# Mutating a minibinder against a Prevotella DUF4406 protein

The target is a DUF4406 domain-containing protein from Prevotella.

Target sequence: MNKRVYISLPITGRELEERRAYADKAAEKIREKSLDKEKIKTITPFEINEDPSLPYSQLMGKDIAALLECSAILLCKGWEKSKGCRLEKATADIYDLEILFEE

Starting binder: NKELEKEKEKAQKEGNKIFDKAVFRVLKAAKKKTAGSSDKTAIVKLIVAFAEIADNIEPKESVSKEKFDAKELEKELNKAADEIIKEIESQ

Predicted structure:
Amino acid sequence: MNKRVYISLPITGRELEERRAYADKAAEKIREKSLDKEKIKTITPFEINEDPSLPYSQLMGKDIAALLECSAILLCKGWEKSKGCRLEKATADIYDLEILFEE
Amino acid sequence: NKELEKEKEKAQKEGNKIFDKAVFRVLKAAKKKTAGSSDKTAIVKLIVAFAEIADNIEPKESVSKEKFDAKELEKELNKAADEIIKEIESQ
């Protein structure tokens, strides 16, 4: 059984390459928690949107669409103050996705 | 100046709660409309449209005028949410 986890992290107002590295590391850490019965796959906003210069609605629309294909969300530190992360968490809650928090 | 910083933090938290409540209302309508459907494209666009409208309503410069009005913010966000919900339901 495969479990796909969407990586939710604050990006706006931060240095993009640092955020990309953070997202990749968070994704790697959660994938290491895979079990023989349940392999964990991940997707990050940077994998969904290769061009961060696109209009916000286009970027967020693709992110939400990808999230709805996942079974879980990982909320990275700082998510509480990020409108994007809070929207993603609320979406995951309403659509009954598993909610995971970064330690 | 600590009292000013406390007031700003309290206003931000209250604004976030009001924002999140309105988002929740829109998302409930979206889920109800998309129940059992594999094509969510139009509904996702409406969710994001609401998030953009809500972001533009929230005062980003509230610190400069200290004119945070929770009642007015809630009124404007609920009006926007009602309009988006109506469009979702018509899909």
């Amino acid at each position: 059984m495969n479990k796909r986890v969407y990586i939710s992290l604050p990006i706006t107002g931060r240095e993009l390459e640092e955020r990309r590295a953070y997202a990749d590391k968070a994704a790697e850490k959660i994938r290491e928690k895979s079990l023989d019965k349940e392999k964990i796959k991940t997707i990050t906003p940077f994998e969904i949107n290769e061009d961060p210069s696109l209009p916000y609605s286009q970027l967020m629309g693709k992110d939400i669409a990808a999230l709805l294909e996942c079974s879980a969300i990982l909320l990275c530190k700082g998510w509480e103050k990020s409108k994007g992360c809070r929207l993603e968490k609320a979406t995951a809650d309403i659509y009954d996705l598993e909610i995971l928090f970064e330690e | 100046n600590k009292e000013l910083e406390k007031e700003k933090e309290k206003a931000q938290k209250e604004g976030n709660k009001i924002f999140d409540k309105a988002v929740f209302r829109v998302l409930k309508a979206a889920k109800k409309k998309t129940a059992g459907s594999s094509d969510k494209t139009a509904i996702v666009k409406l969710i994001v449209a609401f998030a953009e409208i809500a972001d533009n309503i929230e005062p980003k410069e509230s610190v400069s005028k200290e004119k945070f009005d929770a009642k007015e913010l809630e009124k404007e966000l609920n009006k926007a949410a009602d309009e988006i919900i109506k469009e979702i339901e018509s899909q």

All structures and binding effects here are computed rather than measured.

## Mutant 1

Q: What do N16D in binder helix 1 and P59S in helix 2 do to the starting design?

A: Predicted binding is improved, and this mutant becomes the baseline. Binder N16 hydrogen-bonds to target R86, whereas the negatively charged D16 forms a salt bridge with it. Binder D20 also settles against R86, and binder A30 gains a backbone hydrogen bond to target Y95. Position 59 has no stable target contact before or after. The charge pairing may help, but neither mutation is isolated.

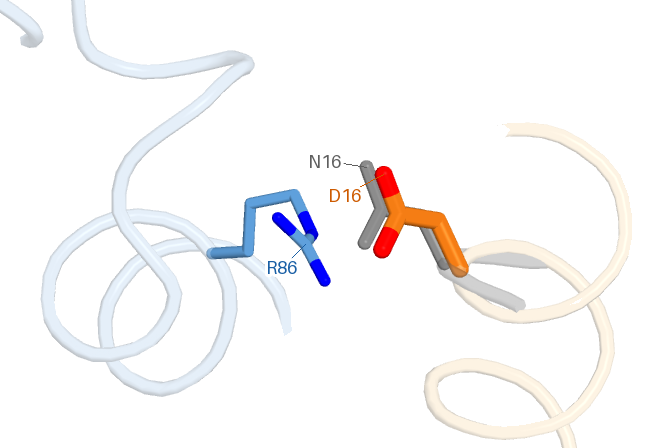
N16D beside target R86, with the old side chain gray, the new one orange and the target blue. Throughout, dashed lines are the polar contacts of just the one model drawn; a bond that most other predictions lack is treated as absent in the text.

## Mutant 2

Q: How does the binder fare with two new aromatic rings in helix 1, D16Y and A30F?

A: It is predicted to bind more weakly, so the baseline stays. Y16 lies against target K81, K83 and R86 and hydrogen-bonds to the K81 backbone, but gives up the salt bridge. F30 finds no lasting contact, and binder positions 30 and 34 lose their hydrogen bonds to target Y95. Either mutation could be responsible.

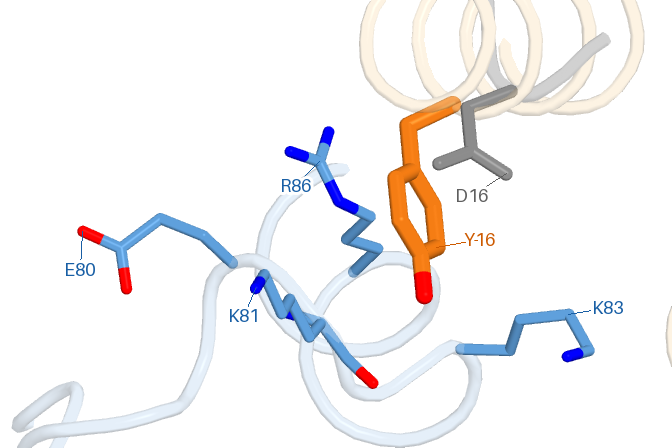
D16Y with target E80, K81, K83 and R86.

## Mutant 3

Q: What follows from F24S in helix 1 together with E52H in helix 2?

A: The result is a predicted loss, and neither is kept. Binder F24 rests on target I94, which the small, polar serine hardly reaches. Binder E52 lies along target Y56 and S57 and hydrogen-bonds to the S57 backbone, while histidine only grazes Y56. Looser packing on either helix could explain the loss.

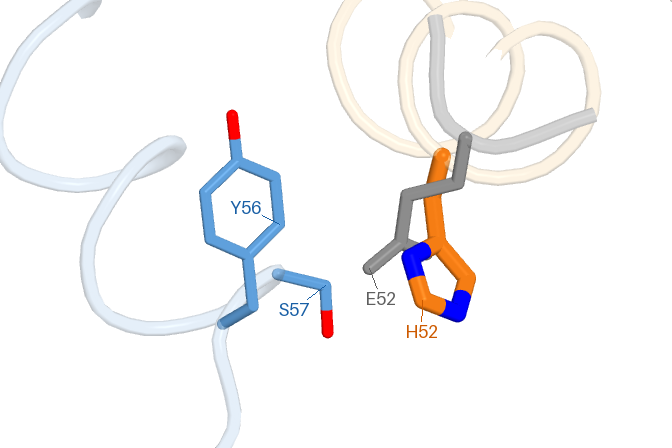
E52H with target Y56 and S57.

## Mutant 4

Q: Two valines change, through V23Y in helix 1 and V48S in helix 2. What is the effect?

A: Predicted binding is greatly reduced, and the baseline stands. Y23 makes fuller contact with target L87 than valine does and hydrogen-bonds to target T91. However, V48 fits against target S57 and M60, whereas S48 only brushes M60 and G61. Losing that nonpolar contact may be costly, though the bulky tyrosine could also disturb the fit.

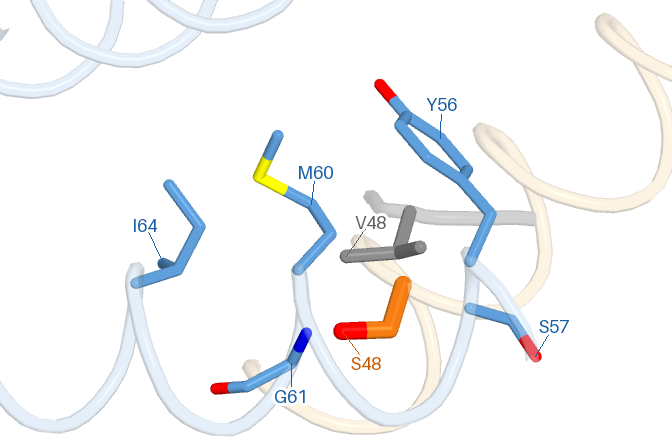
V48S with target Y56, S57, M60, G61 and I64.

## Mutant 5

Q: What happens when E52A and D55N remove two negative charges from helix 2?

A: The mutant is predicted to bind more weakly and is set aside. Alanine does not maintain the contacts of E52 with target Y56 and S57. N55 still reaches target K83, but a hydrogen bond replaces the salt bridge. Both lost packing and lost charge pairing are plausible causes.

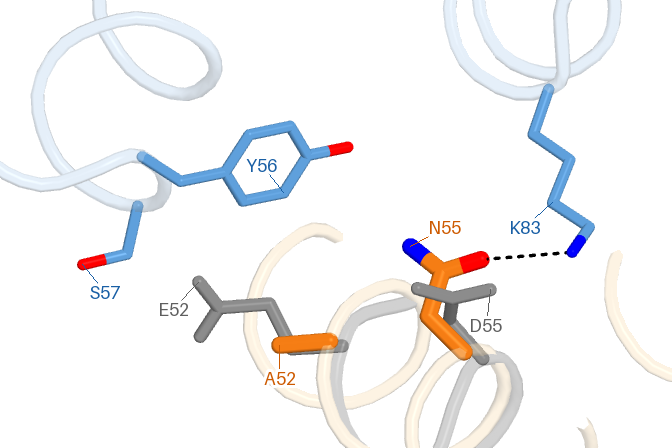
E52A and D55N with target Y56, S57 and K83.

## Mutant 6

Q: F24Y adds a hydroxyl to a ring in helix 1. How does predicted binding respond?

A: It is improved, and Y24 joins the baseline. Phenylalanine contacts target I94 alone. Tyrosine keeps that contact, extends across A90 and D93 on the same target helix, and hydrogen-bonds to D93. As the only mutation, F24Y earns the credit, probably because its ring suits the nonpolar surface while its hydroxyl meets the neighboring acid.

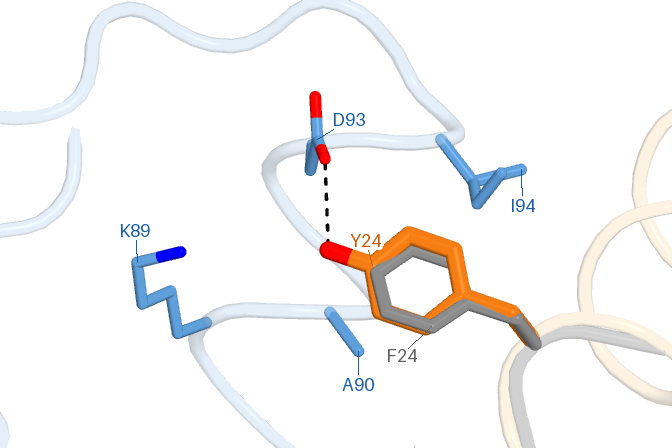
F24Y with target K89, A90, D93 and I94.

## Mutant 7

Q: How does Y24N, a smaller polar residue at the same position, compare?

A: Predicted binding is reduced, so tyrosine stays. Asparagine only skims target A90 and I94 and makes no hydrogen bond to D93. Binder F19 and D20 also lose their packing against target K83 and R86, respectively. A polar group apparently cannot substitute for the reach and surface of the ring.

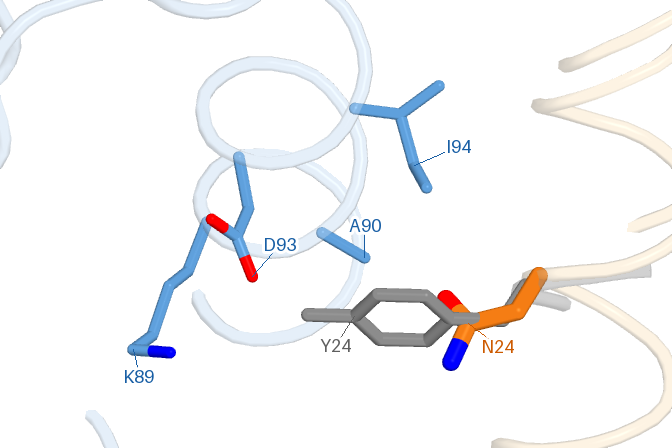
Y24N with target K89, A90, D93 and I94.

## Mutant 8

Q: D20N neutralizes a charge in helix 1, and E58K reverses one in helix 2. What results?

A: There is a predicted loss, and both are dropped. The salt bridges from D20 to target R86 and from E58 to target K83 disappear, and the binder shifts position. N20 now contacts target Y56 and L87, hydrogen-bonding to Y56 and the K83 backbone, while K58 makes only glancing contact. Binder D16 loses R86 too. Charge pairing may help hold the binder in register, though the two effects cannot be separated.

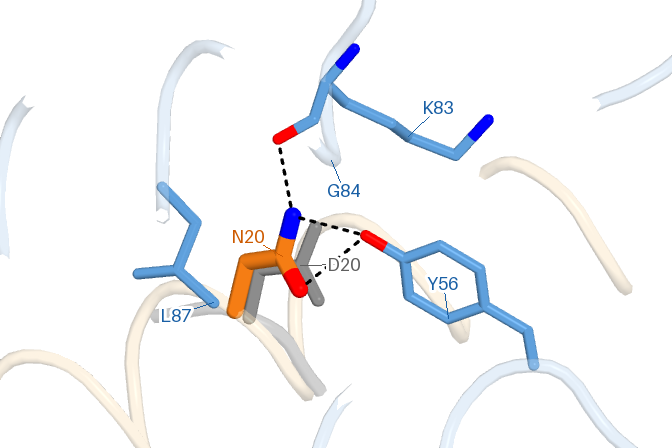
D20N with target Y56, K83, G84 and L87, the old binder overlaid on the new pose.

## Mutant 9

Q: What do D16N and K31R, both in helix 1, do together?

A: Predicted binding is essentially unchanged, and the baseline is retained. Arginine reproduces the lysine's contacts with target I94 and Y95 and its salt bridge to target D96. N16 returns to a hydrogen bond with target R86. Unless the mutations offset each other, the charge at position 16 matters less than mutant 1 suggests.

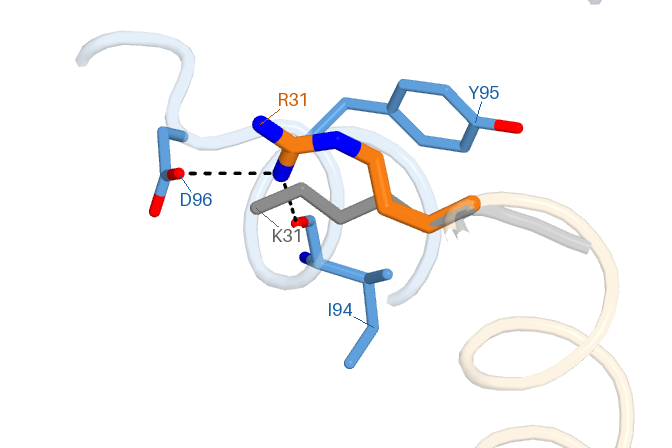
K31R with target I94, Y95 and D96.

## Mutant 10

Q: What is the effect of E9S in helix 1 combined with E58D in helix 2?

A: Predicted binding stays about level, and neither is carried forward. Position 9 has no persistent target contact with either side chain. At position 58, the shorter aspartate still forms the salt bridge to target K83, which is consistent with the neutral outcome.

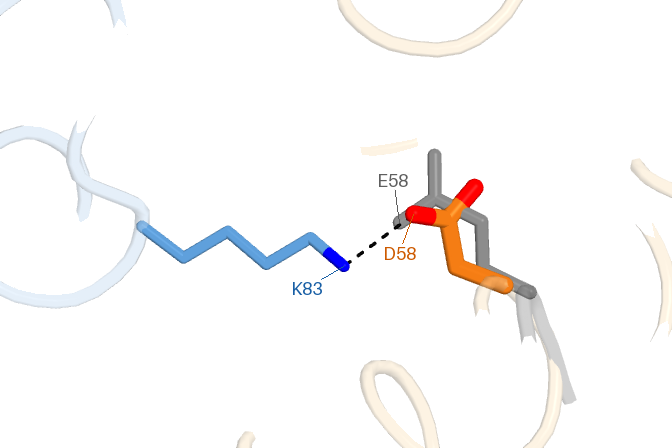
E58D with target K83.

## Mutant 11

Q: How does the design respond to D20A in helix 1 and K40F in a binder loop?

A: It is predicted to bind far more weakly, and the mutant is discarded. Alanine gives up both packing and a salt bridge with target R86, and binder D16 and F19 lose their packing against target R86 and K83. F40 sits against target L68, which lysine scarcely reaches. Together with mutant 8, this points to D20 as important, although it never changes alone.

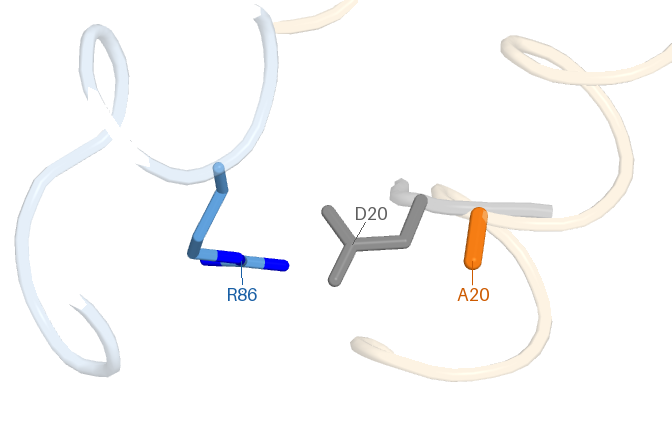
D20A with target R86.

## Mutant 12

Q: L27F exchanges one hydrophobic side chain for another in helix 1. What happens?

A: A large predicted loss follows, so leucine remains. L27 nestles among target A90, T91 and I94. Phenylalanine keeps A90 and T91 but trades I94 for L87. The contacts alone hardly explain so large an effect. The flat, rigid ring may fit poorly in a space that suits a branched chain.

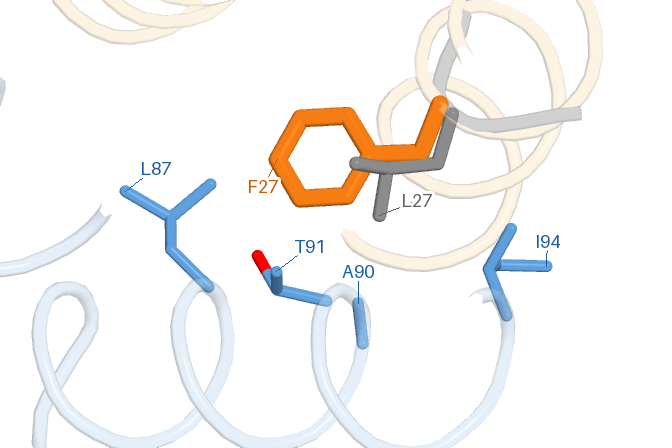
L27F with target L87, A90, T91 and I94.

## Mutant 13

Q: What comes of pairing V44I with E58Q in helix 2?

A: The mutant is predicted to bind more tightly and becomes the baseline. V44 contacts target G61 and I64, and isoleucine, one carbon larger, also reaches A65 and L68. Q58 replaces the salt bridge to target K83 with a hydrogen bond, while binder D55 gains packing against K83. Fuller hydrophobic coverage is a likely contributor, but E58Q may share the credit.

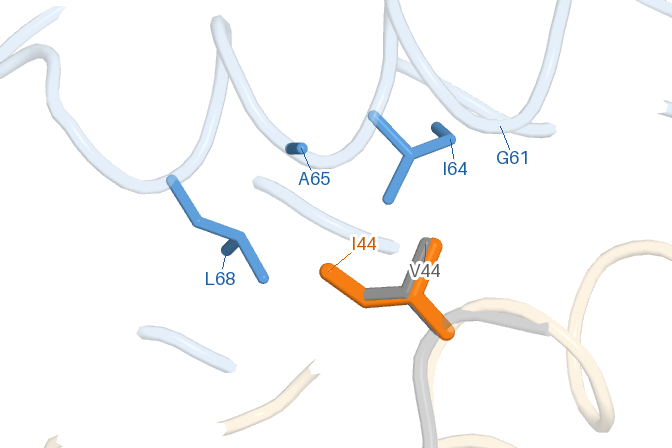
V44I with target G61, I64, A65 and L68.

## Mutant 14

Q: How do A30F in helix 1 and E52L in helix 2 affect the design?

A: Predicted binding is sharply reduced, and the baseline holds. F30 now leans on target L68 and Y95, but the backbone hydrogen bonds from binder positions 30 and 31 to Y95 vanish. L52 keeps target Y56 and loses S57. Both mutants containing A30F show predicted losses, suggesting that bulk here disturbs the fit around Y95, though each carries a second mutation.

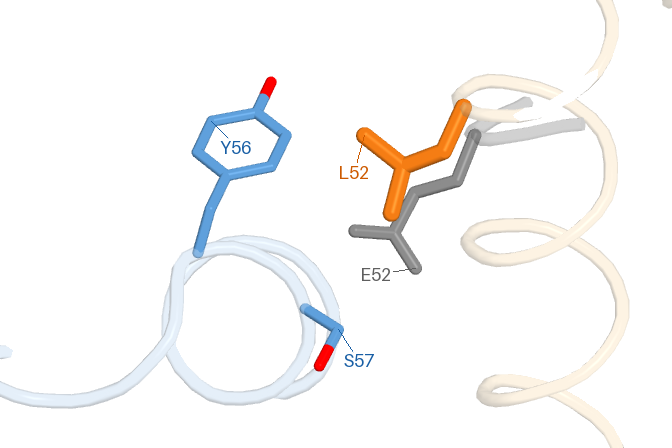
E52L with target Y56 and S57.

## Mutant 15

Q: What does E52I, in helix 2, do on its own?

A: It leaves predicted binding about the same, so E52 is kept. Isoleucine lies against target Y56 and S57 as glutamate does. Position 52 therefore seems not to need a charge. Contact with both residues may matter more, since histidine, alanine and leucine each fail to preserve it in their double mutants.

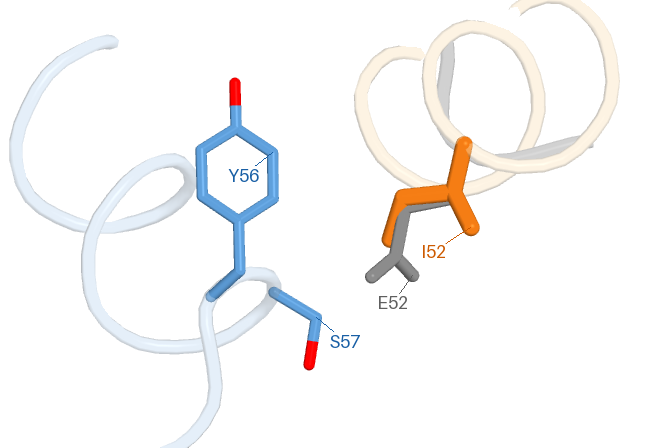
E52I with target Y56 and S57.

## Mutant 16

Q: What is the outcome of D16N with Y24L in helix 1?

A: The pair gives a predicted loss and is not adopted. N16 again swaps the salt bridge to target R86 for a hydrogen bond. Leucine retains target I94 but loses A90 and D93, including the hydrogen bond. Because D16N is tolerated in mutant 9, Y24L is the likelier cause.

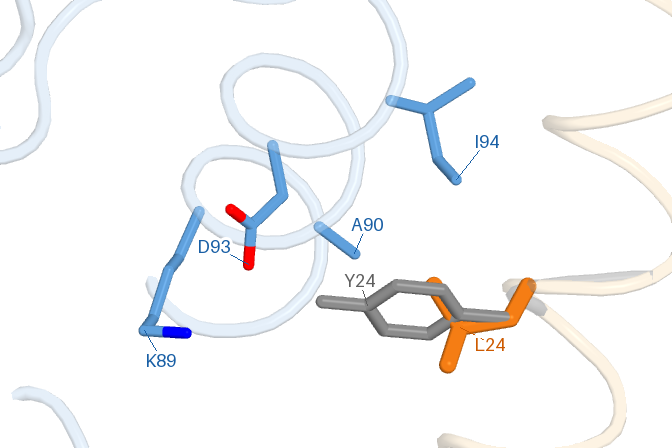
Y24L with target K89, A90, D93 and I94.

## The final design

The best design is mutant 13, which carries N16D, F24Y, V44I, E58Q and P59S. It is predicted to bind far more tightly than the starting binder, and its interface is modelled with confidence.

Final binder: NKELEKEKEKAQKEGDKIFDKAVYRVLKAAKKKTAGSSDKTAIIKLIVAFAEIADNIQSKESVSKEKFDAKELEKELNKAADEIIKEIESQ

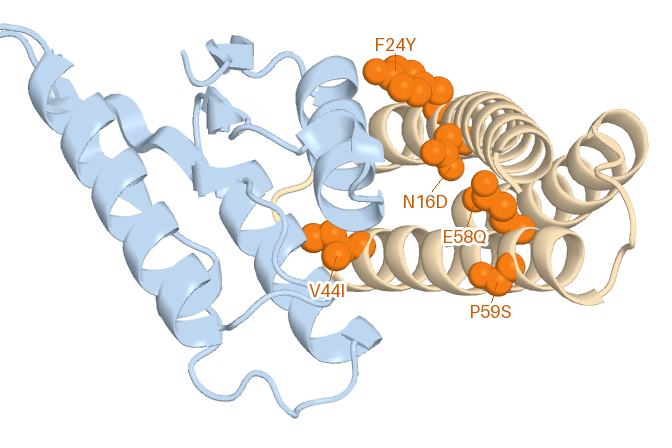
The final complex, with the target pale blue, the binder pale orange and side chains that differ from the start as orange spheres.

## What this target wants from a binder

On binder helix 1, the predictions favor tyrosine at 24 and leucine at 27 against the target surface around A90 and I94. These preferences have the firmest support, coming from single mutations. An acid at 20 facing target R86 also appears favored, with aspartate or asparagine at 16. Lysine or arginine at 31 pairs with target D96, while binder F19 and T34, never varied, contact target K83 and Y95.

On helix 2, the predictions favor branched nonpolar residues, isoleucine at 44 and valine at 48, along the target helix from S57 to L68. Position 52 accepts glutamate or isoleucine. Target K83 is met by aspartate at 55 and an acid or glutamine at 58.

The predictions argue against phenylalanine at 27 and against losing the ring at 24. Less certainly, because the evidence comes from paired mutations, they disfavor removing the acid at 20, phenylalanine at 30, serine at 48 and a positive charge at 58.